Stepwise substitutions in a nanobody against an Abyssibacter profundi HPt domain protein

The starting design was a 114-residue nanobody modelled against a helical face of its target, an HPt domain-containing protein from Abyssibacter profundi. Nothing here was measured in an experiment: both the structures and the effects on binding were computed.

Target sequence: MTKLRSSRFAWPVCRQQLGGADNSVLPLESNVLRRLATDIGEEGLQQALALFHEELSQVADELTPVALDSARLAKQAHVIKSSSATFGATLLRELAADIESRAQSGEPVPVADLQRLQAVLVDTMAAVTAELDAGGR

Starting nanobody: QVQLVESGGGLVQVGGSLRLSCVVSGSDFSDQMVGWYRQAPGKRREMVADITGAGSAFYAGSVKGRFTISRDNAKKTSYLQMNNVKPEDTGVYYCRLLDVLVYWGQGTQVTVSS

Predicted complex (target, then binder):
């Protein structure tokens, strides 16, 4: 079974710039990545980030314009919530936690929330790719 | 309190097989990356294999095709199946759980003899 790295049809991505006067919320917390590198080495971090990216890509491929059933959505949200906590993807973790909670309770998850999840997934994957490129060369 | 306990190490002949186990307690385990590292005398600890909660695995080039990492989430256990072992596989093998913090086991010695 070949792992998919490419997005199939993705939802339209709204290019929202991180605005406001505060420091923008970065997709990955650099202090978390630095601590991981100290603990598991640069090569260990590179490989863990590659696995994280692959996991996010698989979730993004399943998150289609056609709504997932609640059980599957809750499982997918749970997976990325946990991985996001590990790598300091705080916004993704918070959004995934909200979606998991709603899916588990049987509440409908609005399409707008799924669109936001998709956008944050894409931003997070781009940030992981940037970290892999920077650490690899 | 998170604890990782490795077992299954020992003496194995070149070309032989050995299976290491890592039992995790005090954590959810199921969604956390678990990995195996090893350290030979006088060398730095190096990654051997890593596996996500969903089962996606990565291997160091030196062990690819010979070692297999797996997990049983119900038992909160990771396994490292070592086949066709070589003298350079000798070392202390450590289990690592990647959560918000990094947790290490105490290690299990593997010695490959000719």
């Amino acid at each position: 079974m070949t792992k998919l790295r490419s997005s199939r049809f993705a939802w339209p991505v709204c290019r929202q710039q991180l605005g406001g006067a505060d420091n923008s919320v970065l997709p990955l917390e650099s202090n978390v990545l630095r601590r991981l590198a100290t603990d598991i080495g640069e090569e260990g971090l590179q490989q863990a980030l590659a696995l994280f990216h692959e996991e996010l890509s698989q979730v993004a491929d399943e998150l289609t314009p056609v709504a997932l059933d609640s059980a599957r959505l809750a499982k997918q949200a749970h997976v990325i919530k946990s991985s996001s906590a590990t790598f300091g993807a705080t916004l993704l973790r918070e959004l995934a936690a909200d979606i998991e909670s709603r899916a588990q309770s049987g509440e409908p998850v609005p399409v707008a929330d799924l669109q936001r999840l998709q956008a944050v997934l894409v931003d997070t994957m781009a940030a992981v790719t940037a970290e892999l490129d920077a650490g690899g060369r | 309190q998170v604890q990782l306990v490795e077992s299954g190490g020992g003496l194995v002949q070149v070309g032989g097989s050995l299976r290491l186990s890592c039992v995790v307690s005090g954590s959810d385990f199921s969604d956390q990356m678990v990995g195996w590292y090893r350290q030979a005398p006088g060398k730095r600890r190096e990654m051997v294999a890593d596996i996500t909660g969903a089962g996606s695995a990565f291997y160091a080039g030196s062990v690819k095709g010979r070692f297999t990492i797996s997990r049983d989430n119900a038992k909160k256990t990771s396994y490292l199946q070592m086949n066709n072992v070589k003298p350079e596989d000798t070392g202390v093998y450590y289990c690592r759980l990647l959560d918000v913090l990094v947790y290490w086991g105490q290690g299990t010695q593997v010695t490959v003899s000719s």

Residues are numbered sequentially along each chain, without an antibody numbering scheme. In the binder's CDR1 loop, Asp31 hydrogen-bonded to target His78 and lay against Ser82, while Met33 sat among target Ala48, Leu51, Phe52 and Phe87. In CDR2, Asp50, Thr52 and Phe58 gathered around target Leu51. In CDR3, Leu98 met target Leu36, Thr86 and Phe87, and Arg96 and Val102 rested on target Ile40. The framework took part too, with Tyr37 and Trp104 against target Ile40 and Met47 against target Gln47.

Each variant was made from the current lead, the best design up to that point, and compared with it.

1. The binder with leucine 98 changed to glutamine was predicted to bind far less avidly than the starting design. In CDR3, Leu98 had nestled against target Leu36, Thr86 and Phe87, a largely nonpolar patch. The variant could not be placed on the target with confidence. Glutamine is close to leucine in size, but its amide needs hydrogen-bond partners once it leaves water, and this patch probably offered too few. Leu98 was kept.

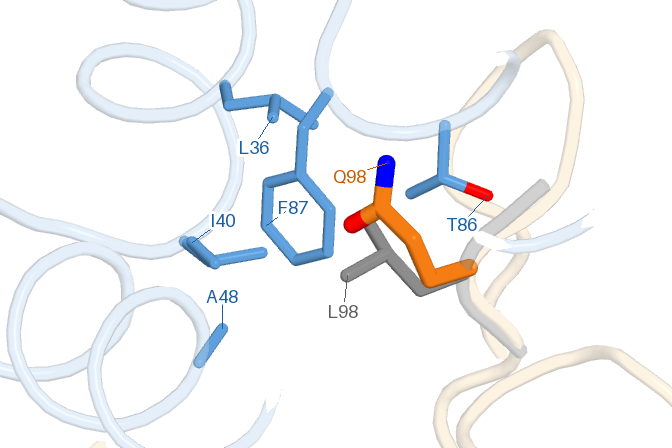
Leucine 98 to glutamine, laid onto the earlier pose near target Leu36, Thr86 and Phe87, with the old side chain gray, the new one orange and target residues blue. These views use one predicted model apiece and draw its polar contacts as dashes; a bond that most other predictions lack is treated as absent in the text.

2. With aspartate 99 changed to asparagine, the modelled binder held the target less firmly. Asp99 in CDR3 had only grazed target Thr86, yet the variant had no reliable pose. The substitution preserves shape while removing a negative charge, so the charge may have mattered, although that faint contact did not explain the loss. The starting design remained the current lead.

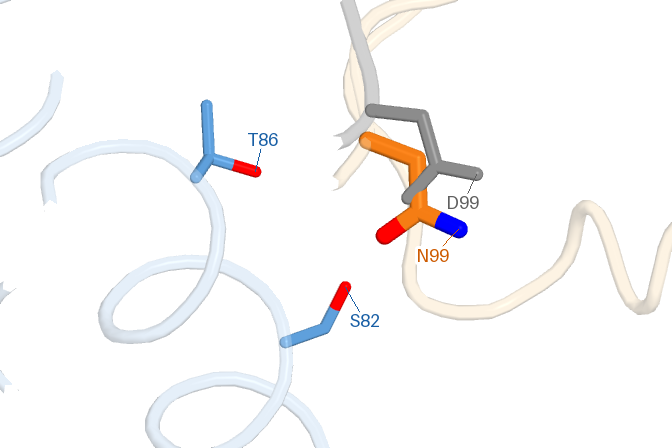
Aspartate 99 to asparagine, beside target Ser82 and Thr86.

3. In the computed complex, the threonine 52 to asparagine variant bound far more favorably than the current lead. Thr52 in CDR2 had pressed against target Leu51, whereas Asn52 only brushed Leu51 and Glu55. New contacts appeared elsewhere, between binder Asp31 and target Val79 and between binder Phe58 and target Ala50. Replacing the branched threonine may have let the surrounding loops settle more closely, which is a reason to inspect the whole interface after any substitution. This variant became the current lead.

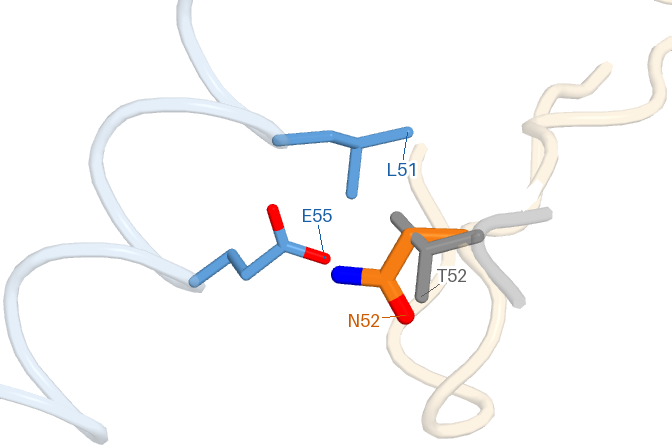
Threonine 52 to asparagine, beside target Leu51 and Glu55.

4. Valine 100 to leucine appeared to have little or no effect on predicted binding. Both side chains lay against target Ala85 from CDR3, and Leu100 added a backbone hydrogen bond to target Arg35. One nonpolar residue apparently served about as well as the other, and the extra bond brought no clear benefit. Val100 stayed.

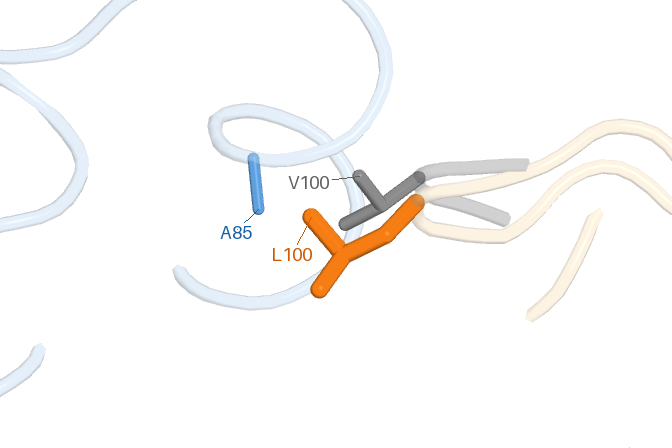
Valine 100 to leucine, beside target Ala85.

5. Arginine 96 to glycine made the nanobody a worse binder in the prediction. Arg96 in CDR3 had leaned on target Ile40, while glycine, having no side chain, made no lasting contact. Binder Met33 also lost target Phe52, and binder Asp50 lost target Leu51. These wider losses suggest that a flexible glycine at the base of the loop disturbed how the binder sat. The substitution was dropped.

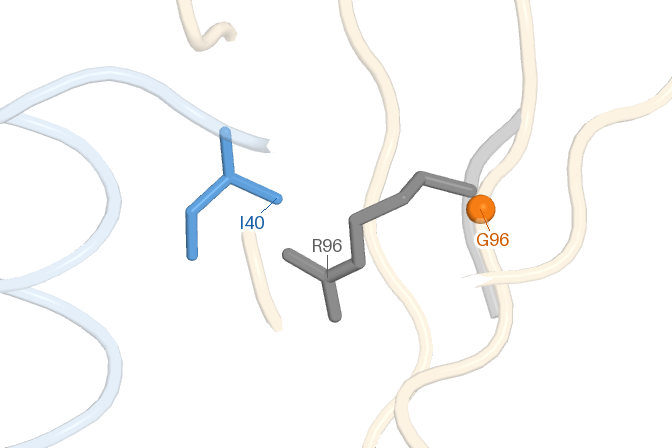
Arginine 96 to glycine, beside target Ile40.

6. As I read the prediction, phenylalanine 58 to arginine was a large loss for binding. The CDR2 ring had covered target Gln47, Ala50 and Leu51, and no trustworthy arrangement emerged with arginine. A long, charged side chain was probably a poor match for the nonpolar surface around Leu51. The current lead was unchanged.

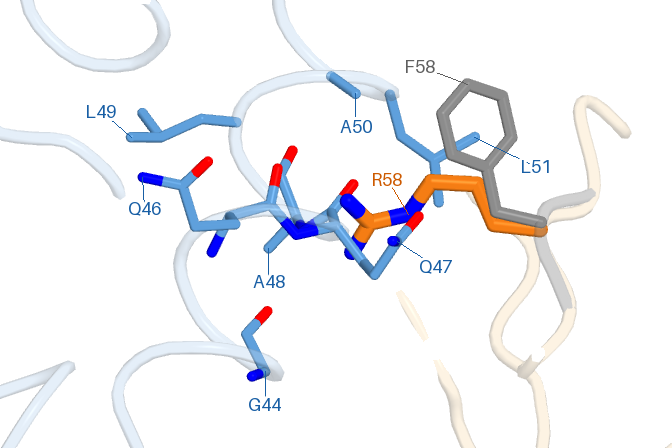
Phenylalanine 58 to arginine, laid onto the earlier pose near target Gln47, Ala50 and Leu51.

7. The binder carrying valine 102 to asparagine was expected to bind far less avidly than the current lead. Val102 in CDR3 had rested on target Asp39 and Ile40, and the variant's position on the target was uncertain. Ile40 has a purely hydrocarbon side chain, so a polar amide likely paid the cost of shedding water there without a compensating bond. Val102 was retained.

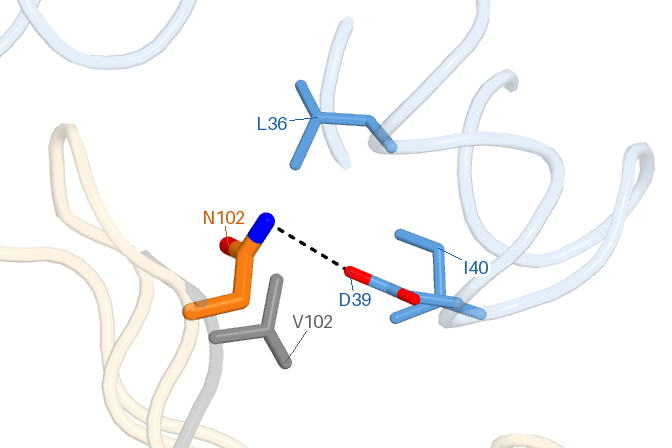
Valine 102 to asparagine, beside target Leu36, Asp39 and Ile40.

8. With alanine 57 changed to proline, the binder was predicted to hold the target much less firmly. Both residues only skimmed target Leu51, and binder Ser56 even gained a hydrogen bond to target Gln58, so the contacts did not account for the result. Proline restricts the backbone and removes its amide hydrogen, which may have strained this stretch of CDR2. Ala57 stayed in place.

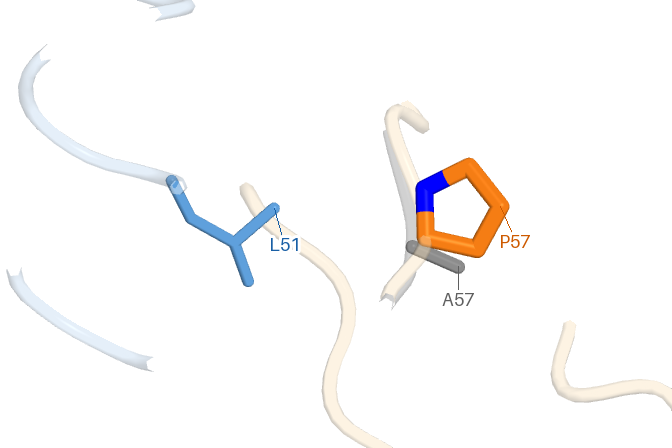
Alanine 57 to proline, beside target Leu51.

9. In the modelled complex, the aspartate 50 to glutamate variant bound far less favorably than the current lead. Asp50 in CDR2 had sat against target Leu51, but the glutamate variant found no convincing pose. The charge was the same and the side chain just one carbon longer, which suggests that there was little room to spare. Asp50 was kept.

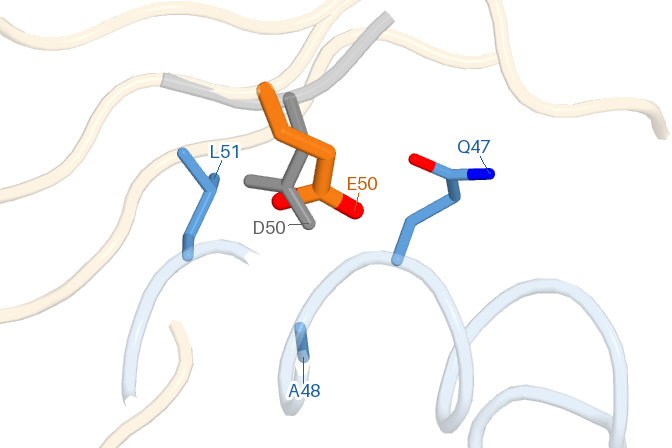
Aspartate 50 to glutamate, beside target Gln47, Ala48 and Leu51.

10. Aspartate 31 to serine appeared to improve computed binding. In the current lead, Asp31 of CDR1 had hydrogen-bonded to target His78 and touched Val79. Ser31 kept the Val79 contact and bonded to target Ser82 instead. A small, neutral hydroxyl is easier to bury than a carboxylate and may have fitted better beside the nonpolar valine. This variant, carrying Ser31 and Asn52, became the current lead.

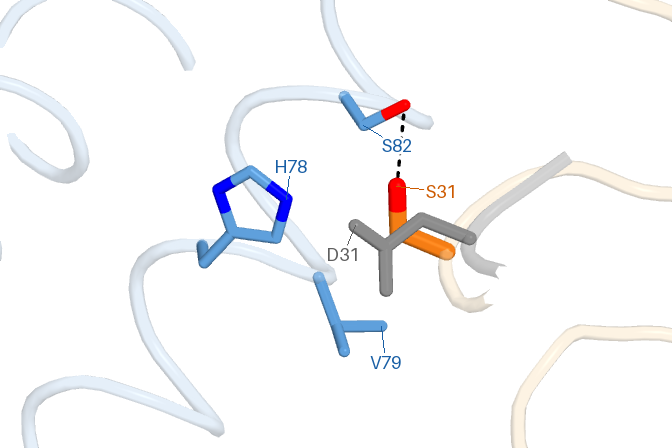
Aspartate 31 to serine, beside target His78, Val79 and Ser82.

11. Aspartate 99 to tyrosine made the nanobody bind worse, according to the prediction. By this stage, Asp99 had a backbone hydrogen bond to target Thr86. Tyr99 made only glancing contact with target Ser82 and Thr86, and binder Val100 formed a backbone bond to Thr86 instead. The large ring therefore added little packing. Tyrosine and asparagine had both removed the charge and both fared worse, hinting that the carboxylate helped in some indirect way. Asp99 remained.

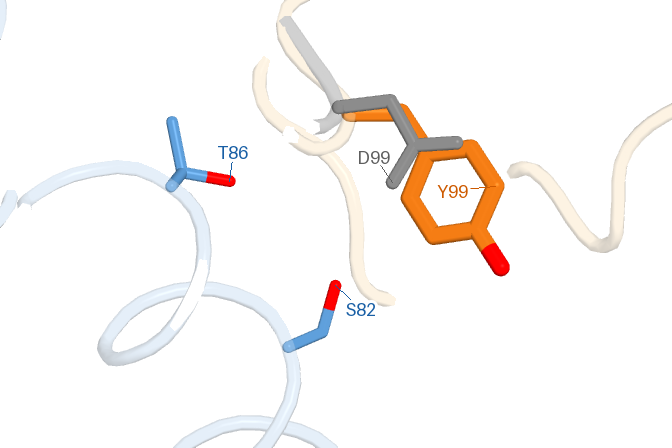
Aspartate 99 to tyrosine, beside target Ser82 and Thr86.

12. By my reading, aspartate 50 to proline was a heavy loss for predicted binding. Pro50 kept the contact with target Leu51 and added Gln47, while binder Asp99 gained packing against target Thr86. However, binder Ser31 lost its hydrogen bond to target Ser82, binder Met33 lost target Ala48, and binder Asn52 lost a hydrogen bond that it made in the current lead to the backbone of target Leu51. Proline probably distorted the binder's backbone, with costs that spread beyond the site. The variant was set aside.

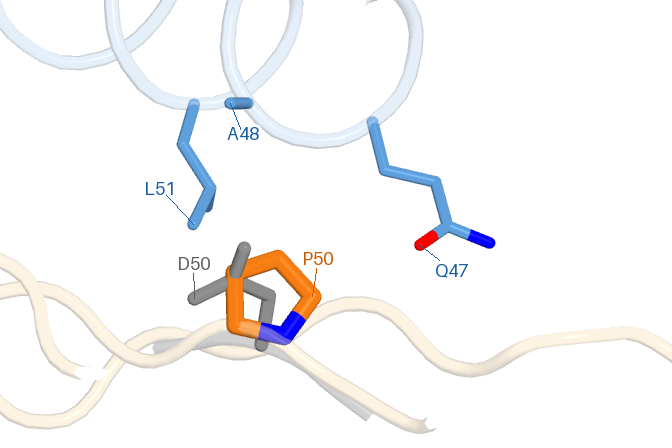
Aspartate 50 to proline, beside target Gln47, Ala48 and Leu51.

13. The binder with aspartate 28 changed to serine was predicted to bind less avidly than the current lead. Asp28 in CDR1 had been hydrogen-bonded to target His78, the former partner of binder Asp31, whereas Ser28 had no persistent contact. Serine may have been too short to reach the histidine, or a weaker partner without the charge. The same exchange thus had opposite effects three residues apart. Asp28 was retained.

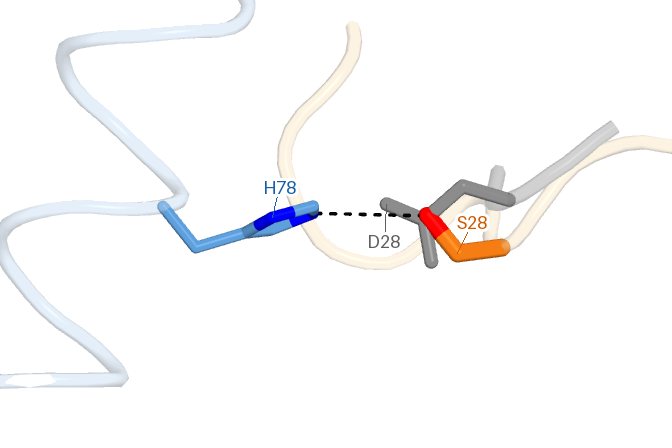
Aspartate 28 to serine, beside target His78.

14. With phenylalanine 58 changed to valine, the modelled binder held the target more firmly. Val58 still met target Gln47 and Leu51 but no longer reached Ala50, and binder Arg96 lost its contact with target Ile40. These losses did not explain the gain. Taken with the arginine variant at position 58, the result suggests that a compact nonpolar side chain suited the site and that an aromatic ring was unnecessary. This variant became the current lead.

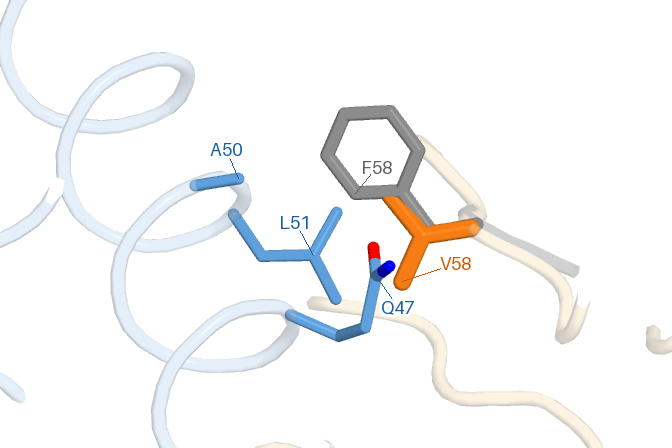
Phenylalanine 58 to valine, beside target Gln47, Ala50 and Leu51.

15. In the computed complex, the aspartate 50 to arginine variant bound far less favorably than the current lead. Asp50 had remained against target Leu51, whereas the arginine variant could not be positioned reliably. Arginine reversed the charge and added much bulk. Since glutamate and proline had also fared badly, this site probably needed a short side chain on an undistorted backbone. The substitution was not carried forward.

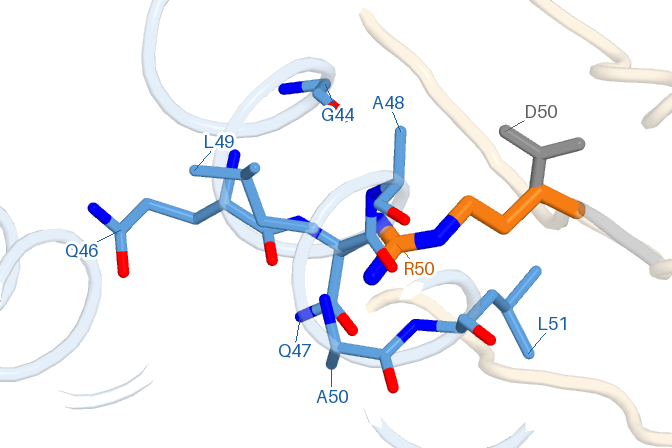
Aspartate 50 to arginine, laid onto the earlier pose near target Gln47, Ala48 and Leu51.

The best design overall combined threonine 52 to asparagine, aspartate 31 to serine and phenylalanine 58 to valine. It was predicted to bind far better than the starting design, and its interface was modelled with confidence.

Final nanobody: QVQLVESGGGLVQVGGSLRLSCVVSGSDFSSQMVGWYRQAPGKRREMVADINGAGSAVYAGSVKGRFTISRDNAKKTSYLQMNNVKPEDTGVYYCRLLDVLVYWGQGTQVTVSS

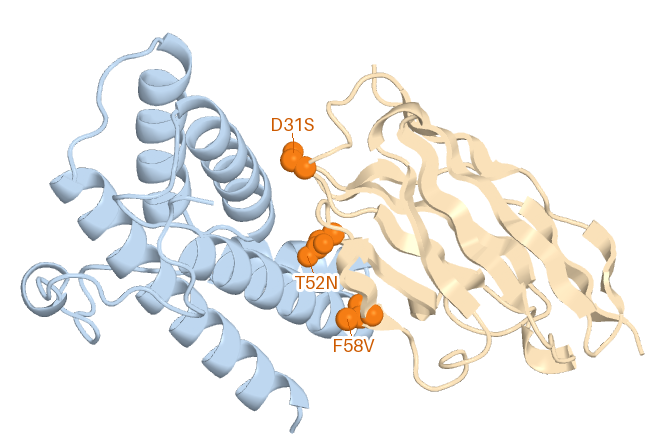
The whole final complex, with the target pale blue, the binder pale orange and the substituted Ser31, Asn52 and Val58 side chains as orange spheres.

For this target, the predictions favor nonpolar cover over the hydrophobic face of the helices. In the final design, binder Met33 met target Ala48, Leu51, Phe52 and Phe87, and binder Tyr37, Val102 and Trp104 surrounded target Ile40. Binder Met47 and Val58 lay along target Gln47, and binder Leu98 rested on target Thr86. The roles of Met33, Tyr37, Met47 and Trp104 are inferred from contacts alone, since none was varied.

Around that core, the predictions favor small or short side chains on the binder: Asp28 for target His78, Ser31 for target Ser82, Asp99 with its backbone bond to target Thr86, and Asp50, Asn52 and a compact Val58 near target Leu51. They disfavor polar amides at binder positions 98 and 102, arginine at 58, longer side chains at 50, proline at 50 or 57, glycine at 96, and loss of the aspartates at 28 and 99.